# Designing a nanobody against an OmpR-family response regulator

The target was a Flavobacteriaceae DNA-binding response regulator of the OmpR family, containing REC and winged-helix domains.

Target sequence: MDTQPRKKILLVEDDPNFGMVLKAFLEIKKFDVTLCKDGGKALIIVKNQLFDFFILDVMLPNKDGFSIAKELKDKGIKTPFIFLTARIMKEDKVKGFELGALDYLEKPFDPDILYLKIQALLGKQSEVVLDDESTIYEIGNFKLDVVKRVLVLNDIETKLTYKESELLKMLIAFKDNILLRSQALSEIWGDDNYFTTKSMDVYITKLRKYLKSDKENKIEIQNIHGKGFRLILNE

Starting nanobody, numbered sequentially along the chain: QVQLQESGGGLVQAGGSLRLSCAASGNPFGFSAQGWYRQAPGKEREFVAAIFGGNETAYADSVKGRFTISRDNAKNTVYLQMNSLKPEDTAVYYCASTFLSYWGQGTQVTVSS

The predicted pose of the binder on its target:
């Protein structure tokens, strides 16, 4: 008996017959599929629901798949996705991968191959998330255990709240790169608004205080004006 | 090149039954997704039923419980058994390899009241 909820897919495809058959196929394969025929409406749906995967047709009325992918990227949405389209020019494939697509699959295609690609991409991401047995993250002399929510320095443990632990995990994962404020708020607070922004600033301050205790390393959380934060290790 | 040929259409009274056949030849990818679609005069073509490589099936809501799609891989033939036919089922029925974009020529089904 499978007690796990079905993975949720947003399928953006304007051909109602092709879209309906593909939705039916994926639902037979135990996915929960939302079919959207309009690229503009797709962005509204994404704001109101969480999805595990997107399938985006490039050639759509009102807002094409590349525009959708660009807006998702600009909003910091990391949901994996694949382009599925008849458009096969080399320049389009490069553009799709630059926008963060995991794959670019042209019509006509074998739906069993699409299913296998989706399973591999979701399984790979699930294995990374589920393989959190090695959920120890390191920065300087600190070790962060995200399962226990404990920050360890020289055998001294500091217990962290859920949000402190998740925020530090993301900062370490983005080490030397900008962690966008919107991305952290969306993933940890579930919403990006004035109040969650103020809440995150409090957690950043707490993390800075904890990180000062590593006297051998200068660990800094830089404020990147108008964008977010960057964790760096000096020395 | 894939060639799809429908047969089995005709005139039938409401409440009656018909069995459509779709013979396929030249399909380099097999029958990974074969289906039936229909188009009534003045309307857009609509999905009726599909059968997939693992013999899983899908049906449009308007035909669930009345139509059954099946496949004989040895004959490269897909069937649509249509029971409890209604005048609203009157249409040209097309066999298709949906994800490969191959279509048959269509067969007329007419259901009289």
């Amino acid at each position: 008996m499978d007690t796990q909820p079905r993975k949720k897919i947003l399928l953006v495809e304007d051909d109602p017959n092709f879209g309906m058959v593909l939705k039916a196929f994926l639902e037979i394969k135990k996915f929960d599929v939302t079919l959207c025929k309009d690229g503009g409406k797709a962005l509204i749906i994404v704001k109101n629901q969480l999805f595990d995967f997107f399938i985006l047709d490039v050639m759509l009325p009102n807002k094409d798949g590349f525009s959708i992918a660009k807006e998702l990227k600009d909003k910091g949405i990391k949901t994996p996705f694949i382009f599925l389209t008849a458009r096969i020019m080399k320049e389009d494939k490069v553009k799709g991968f630059e926008l963060g697509a995991l794959d670019y699959l042209e019509k006509p295609f074998d739906p069993d191959i699409l299913y296998l690609k989706i399973q591999a991409l979701l399984g790979k991401q699930s294995e990374v998330v589920l393989d959190d047995e090695s959920t120890i993250y390191e920065i300087g002399n600190f070790k962060l255990d995200v399962v226990k929510r404990v920050l360890v320095l020289n055998d001294i443990e500091t217990k962290l709240t859920y949000k402190e632990s998740e925020l530090l995990k993301m900062l370490i994962a983005f080490k030397d790169n900008i962690l966008l404020r919107s991305q952290a708020l969306s993933e940890i607070w579930g919403d990006d608004n004035y109040f969650t922004t103020k809440s995150m600033d409090v957690y950043i301050t707490k993390l800075r205080k904890y990180l000062k205790s590593d006297k051998e390393n200068k660990i800094e959380i830089q404020n990147i004006h108008g964008k977010g934060f960057r964790l760096i290790l000096n020395e | 090149q894939v060639q799809l040929q429908e047969s089995g259409g005709g005139l039938v009274q409401a409440g009656g039954s018909l069995r459509l056949s779709c013979a396929a030849s030249g399909n380099p990818f097999g029958f990974s997704a074969q289906g039936w679609y229909r188009q009534a005069p003045g309307k857009e073509r609509e999905f009726v039923a599909a059968i997939f490589g693992g013999n899983e099936t899908a049906y449009a809501d308007s035909v669930k419980g009345r139509f059954t799609i099946s496949r004989d891989n040895a004959k490269n033939t897909v069937y649509l058994q249509m029971n409890s036919l209604k005048p609203e089922d009157t249409a040209v029925y097309y066999c298709a390899s949906t994800f490969l974009s191959y279509w048959g020529q269509g067969t007329q089904v007419t259901v009289s009241s």

All structures and binding outcomes described here were computed by a model, and none was measured.

Round 1. What S32I did, basically, was reduce predicted binding relative to the starting design, which remained the template (the best design so far). Ser32, in the binder's CDR1 loop, had only grazed target Pro111. With isoleucine the binder could not be placed confidently, perhaps because a larger, greasy side chain did not fit there.

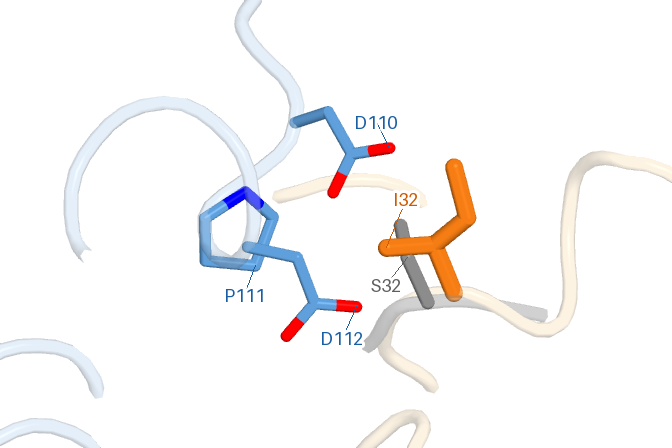
S32I overlaid on the earlier pose, with the old side chain gray, the new one orange, and target Asp110, Pro111 and Asp112 blue. Only one of the repeated predictions is pictured each time, with dashes for its possible hydrogen bonds; the text counts only contacts that most of the models share.

Round 2. The binder bearing F52L was predicted to stick to the target less well than the template. In CDR2, Phe52 had rested against target Val21, Phe25 and Ile28, a hydrophobic helical surface. Leucine gave no reliable pose, suggesting that hydrophobicity alone could not substitute for the shape of the phenyl ring.

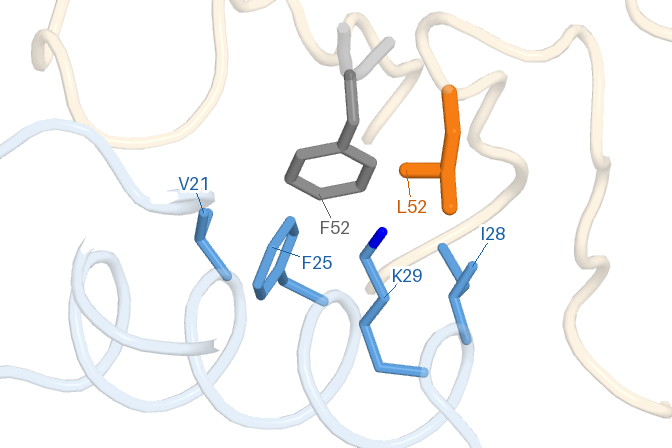
F52L beside target Val21, Phe25, Ile28 and Lys29.

Round 3. If G53H and F99V were made together, the forecast went, the binder would bind worse. Its Gly53 had no steady partner, but Phe99 in CDR3 had nestled among target Phe18, Val21, Leu22, Phe109 and Pro111, with a backbone-to-backbone hydrogen bond to Phe109. The variant's placement was uncertain. Valine may have been too short for that pocket, though the histidine could also have been responsible.

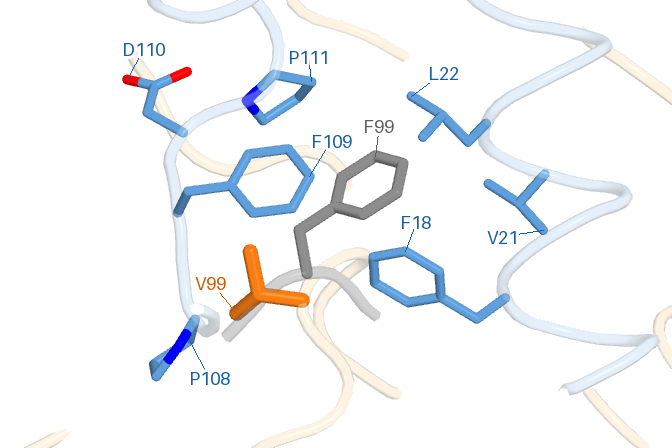
F99V overlaid on the earlier pose, among target residues including Phe18, Val21, Leu22 and Phe109.

Round 4. F99W was likely a setback for binding, according to the model. Where phenylalanine had occupied the target's pocket around Phe18 and Phe109, tryptophan yielded no convincing pose. Its double ring was probably too bulky.

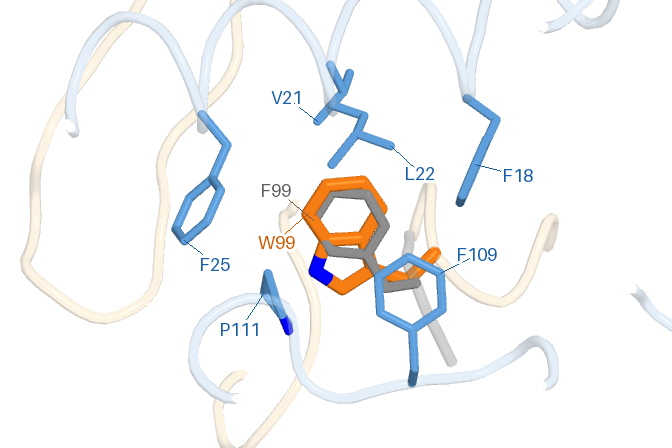
F99W among target Phe18, Val21, Leu22, Phe25, Phe109 and Pro111.

Round 5. The model said F29L with F99M greatly strengthened the interface, and this variant became the template. Binder position 29 had no steady contact before or after. Met99 kept the same pocket partners as phenylalanine but lacked the backbone hydrogen bond. The pose shifted: binder Leu100 gained packing against target Asn17, Phe18 and Val21, while binder Thr98 left Val21. Flexible methionine may have let the loop settle better, although neither replacement was tested alone.

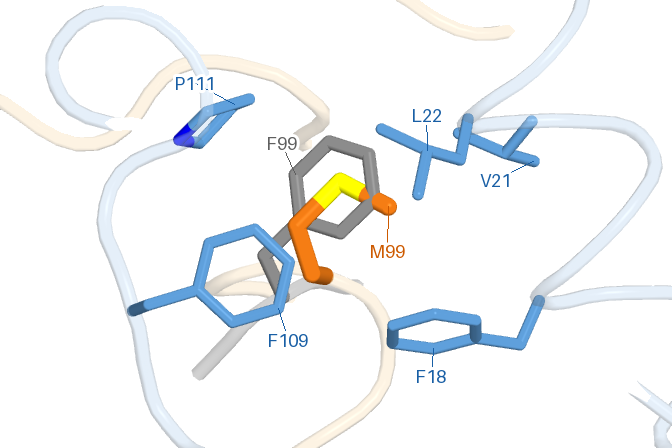
F99M among target Phe18, Val21, Leu22, Phe109 and Pro111.

Round 6. What T57S and T98L did was sharply reduce predicted binding. Binder position 57 still brushed target Ile28, but position 98 traded target Pro108 for Val21. As the binder moved, its Leu100 left target Asn17 and Phe18 for Pro108, and its Phe47 lost a backbone hydrogen bond to Asn17. The new leucine may have pulled CDR3 out of position.

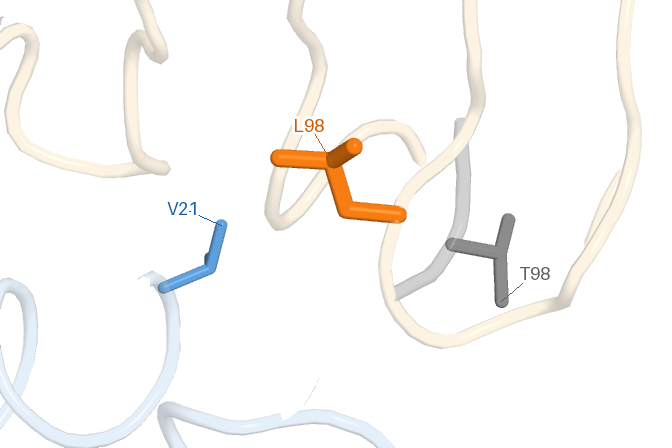
T98L beside target Val21, with the old binder overlaid on the new pose.

Round 7. The binder bearing E56Y and Y102M was expected to stick far worse than the template. Its Glu56 had lain against target Ile28 and formed a salt bridge with Lys29, while its Tyr102 had skimmed target Pro108. No dependable pose emerged. Losing the charge pair was a plausible cause, but the two replacements could not be separated.

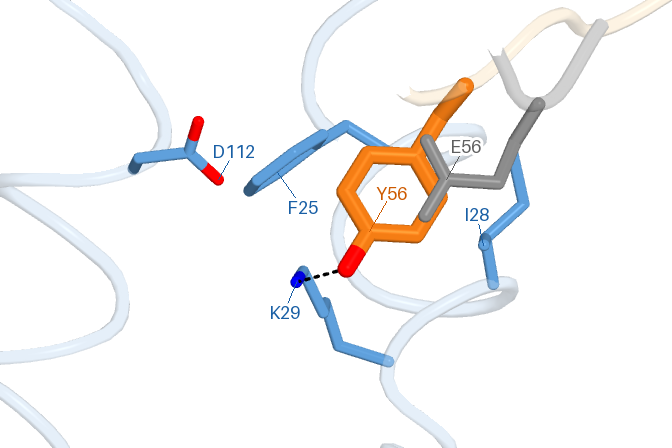
E56Y near target Phe25, Ile28, Lys29 and Asp112.

Round 8. If E56L was made, the model indicated, binding would be much weaker. Leucine preserved the packing on target Ile28 but could not pair with positively charged Lys29. This single replacement pointed to the salt bridge as the glutamate's important contribution.

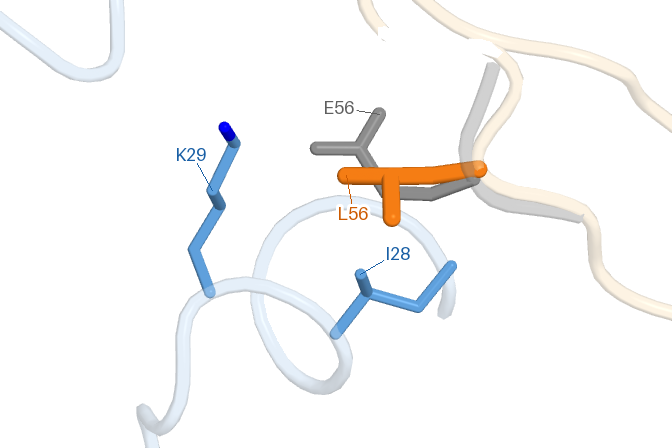
E56L beside target Ile28 and Lys29, with the old binder overlaid on the new pose.

Round 9. T98R was likely a wash for predicted binding, so the template kept threonine. The longer arginine retained the contact with target Pro108 and also reached Phe109. The contacts did not explain why that extra packing brought no benefit.

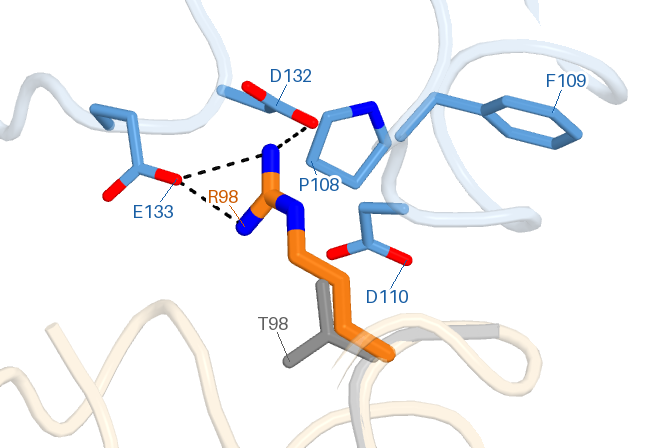
T98R near target Pro108, Phe109, Asp110, Asp132 and Glu133, with the old binder overlaid on the new pose.

Round 10. The model said L100T weakened the interface severely. Binder Leu100 had covered target Asn17, Phe18 and Val21, and with threonine the binder found no trustworthy placement. A shorter, more polar side chain probably suited this largely hydrophobic patch poorly.

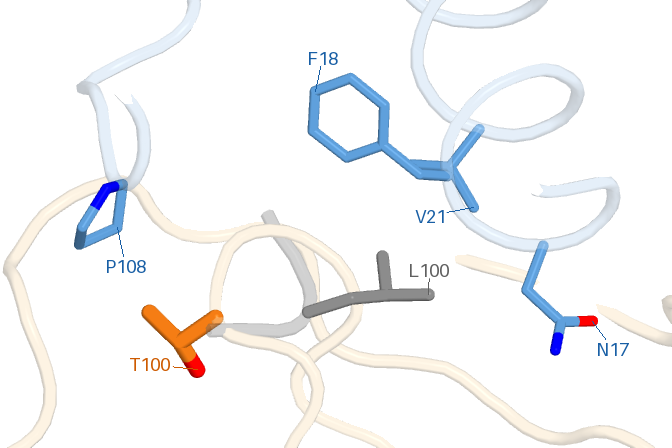
L100T beside target Asn17, Phe18, Val21 and Pro108.

Round 11. What G30R did, in essence, was cut predicted binding steeply. Binder Gly30 had lightly touched target Asp110, yet arginine made no lasting contact despite its complementary charge. The pose shifted, and binder Leu100 lost target Val21. Glycine may have allowed a loop shape that other residues disfavor.

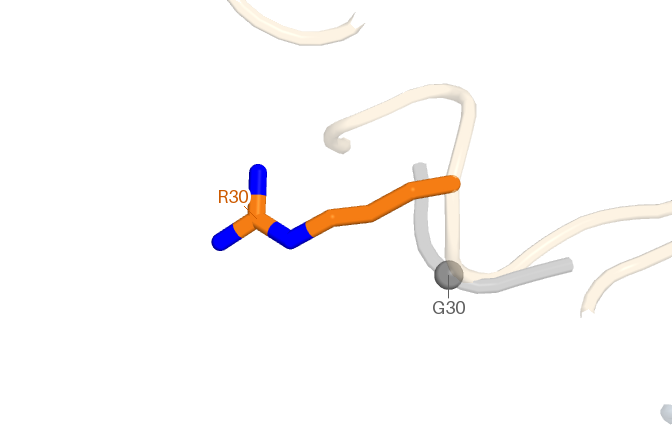
G30R, with no target residue close enough to be drawn.

Round 12. The binder bearing F52Y and T98L was modelled as sticking far less well than the template. Its Phe52 had sat on target Val21, Phe25 and Ile28, and its Thr98 on target Pro108, but the variant could not be positioned reliably. Tyrosine's hydroxyl may have been unwelcome on the hydrophobic helix. However, T98L had also featured in the round 6 loss, so the blame remained unclear.

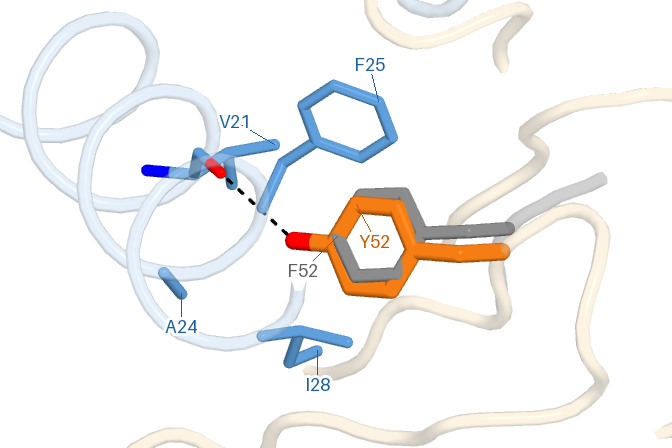
F52Y beside target Val21, Ala24, Phe25 and Ile28.

Round 13. If Y102D was made, the prediction ran, the binder would bind far worse. Tyrosine's light touch on target Pro108 disappeared, the pose moved, and binder Leu100 came off target Val21. The ring may have supported CDR3, or a negative charge may have been unfavorable there.

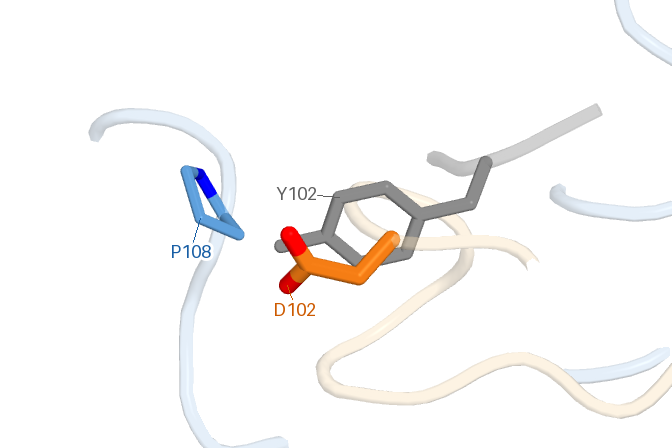
Y102D near target Pro108.

Round 14. G30T with E56D was likely a setback, by the model's estimate. Binder Thr30 lost glycine's faint contact with target Asp110. Binder Asp56 still leaned on target Ile28 but formed no salt bridge with Lys29, presumably because aspartate is one carbon shorter than glutamate. Either replacement could have contributed.

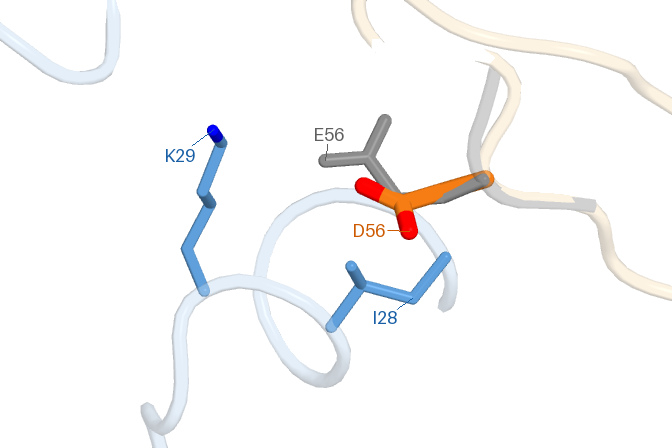
E56D beside target Ile28 and Lys29.

Round 15. The model said S32F with T98W greatly weakened the interface. In the template, Ser32 had bordered target Asp110, Pro111 and Asp112, and Thr98 had rested on target Pro108. No credible pose survived, possibly because one or both large rings crowded that stretch of the target.

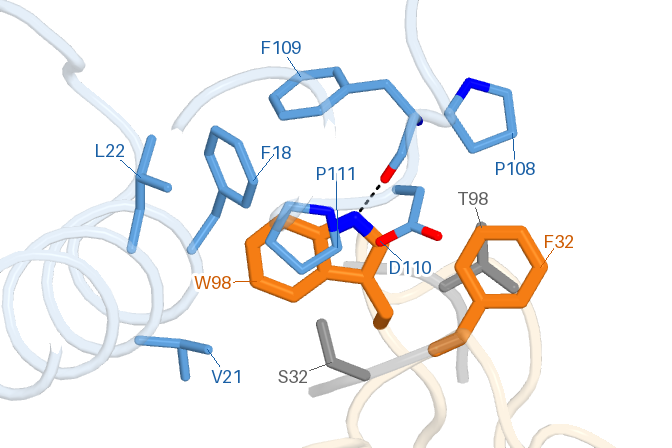
T98W and S32F near target residues including Phe18, Pro108, Phe109, Asp110 and Pro111.

Round 16. What S32M and T57F did, basically, was lower predicted binding by a wide margin. The binder's original residues had made only glancing contacts, Ser32 with target Asp110 through Asp112 and Thr57 with target Ile28. The variant's pose was unresolved. This fit a need for something small at position 32, without excluding harm from Phe57.

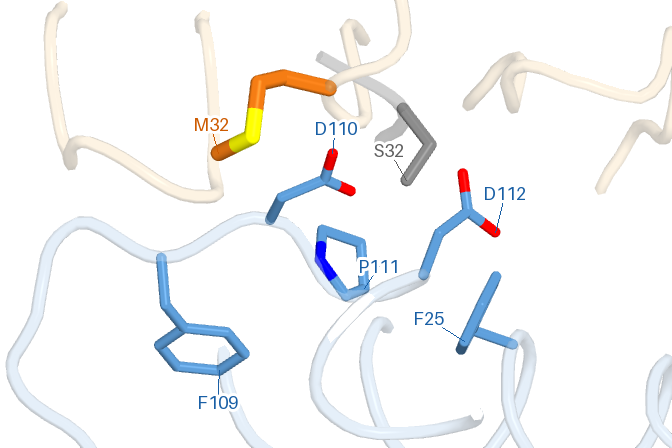
S32M overlaid on the earlier pose, near target Phe25, Phe109, Asp110, Pro111 and Asp112.

Round 17. The binder bearing G53S was predicted to stick better than the template, and took its place. Binder Gly53 had scarcely reached target Asp112, whereas serine formed a hydrogen bond with it. A small hydroxyl-bearing side chain appeared well suited to this acidic neighbor.

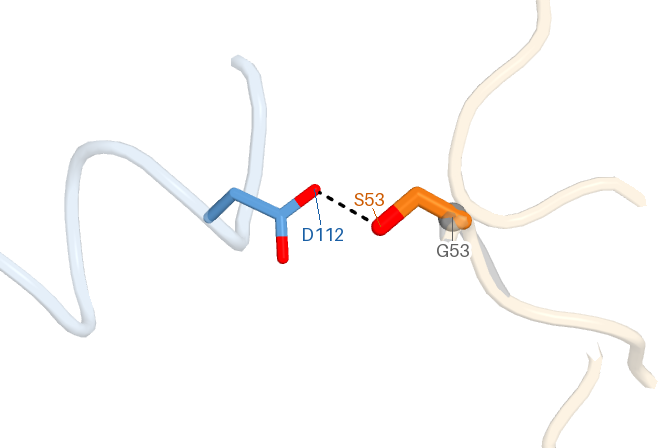
G53S beside target Asp112.

The best design overall carried F29L, G53S and F99M. It was predicted to bind far better than the starting nanobody, with moderate confidence in the modelled interface.

Final sequence: QVQLQESGGGLVQAGGSLRLSCAASGNPLGFSAQGWYRQAPGKEREFVAAIFSGNETAYADSVKGRFTISRDNAKNTVYLQMNSLKPEDTAVYYCASTMLSYWGQGTQVTVSS

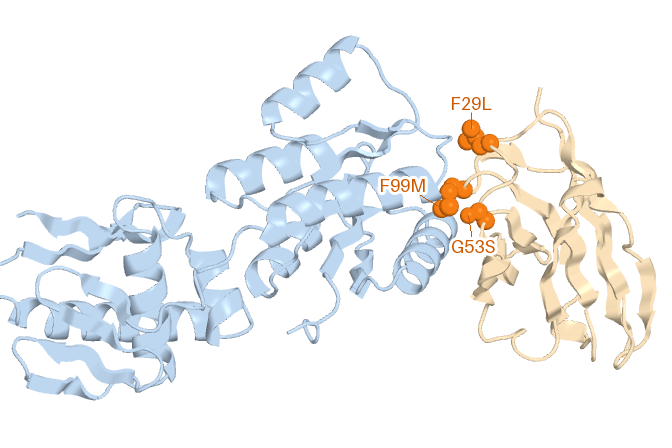
The final complex, with the target pale blue, the binder pale orange and the side chains that differ from the start as orange spheres.

The predictions favored a binder that covered the target's hydrophobic helical face and the neighboring loop at Pro108 and Phe109. At the center, binder Met99 occupied the pocket formed by target Phe18, Val21, Leu22, Phe109 and Pro111, though its benefit was only seen alongside F29L. Binder position 100 did better with leucine than threonine, and position 52 did best with phenylalanine against target Val21, Phe25 and Ile28. The binder's framework took part too: Tyr37 and Phe47 packed on the helix, while Arg45 and Phe47 made backbone hydrogen bonds to target Asn17.

Around that core, the predictions favored polar side chains of matching reach. Binder Glu56 paired with target Lys29, and the small binder residues Ser32 and Ser53 hydrogen-bonded to target Asp110 and Asp112, respectively. Binder Thr98, Ser101 and Tyr102 gathered on target Pro108, with arginine tolerated at 98.

The changes to avoid in the binder, by these predictions, were bulk at 32, tryptophan at 99, loss of the salt bridge at 56, arginine in place of Gly30 and aspartate at 102. Valine at 99, tyrosine at 52 and large hydrophobic residues at 98 also looked unfavorable, but were only tried alongside other replacements.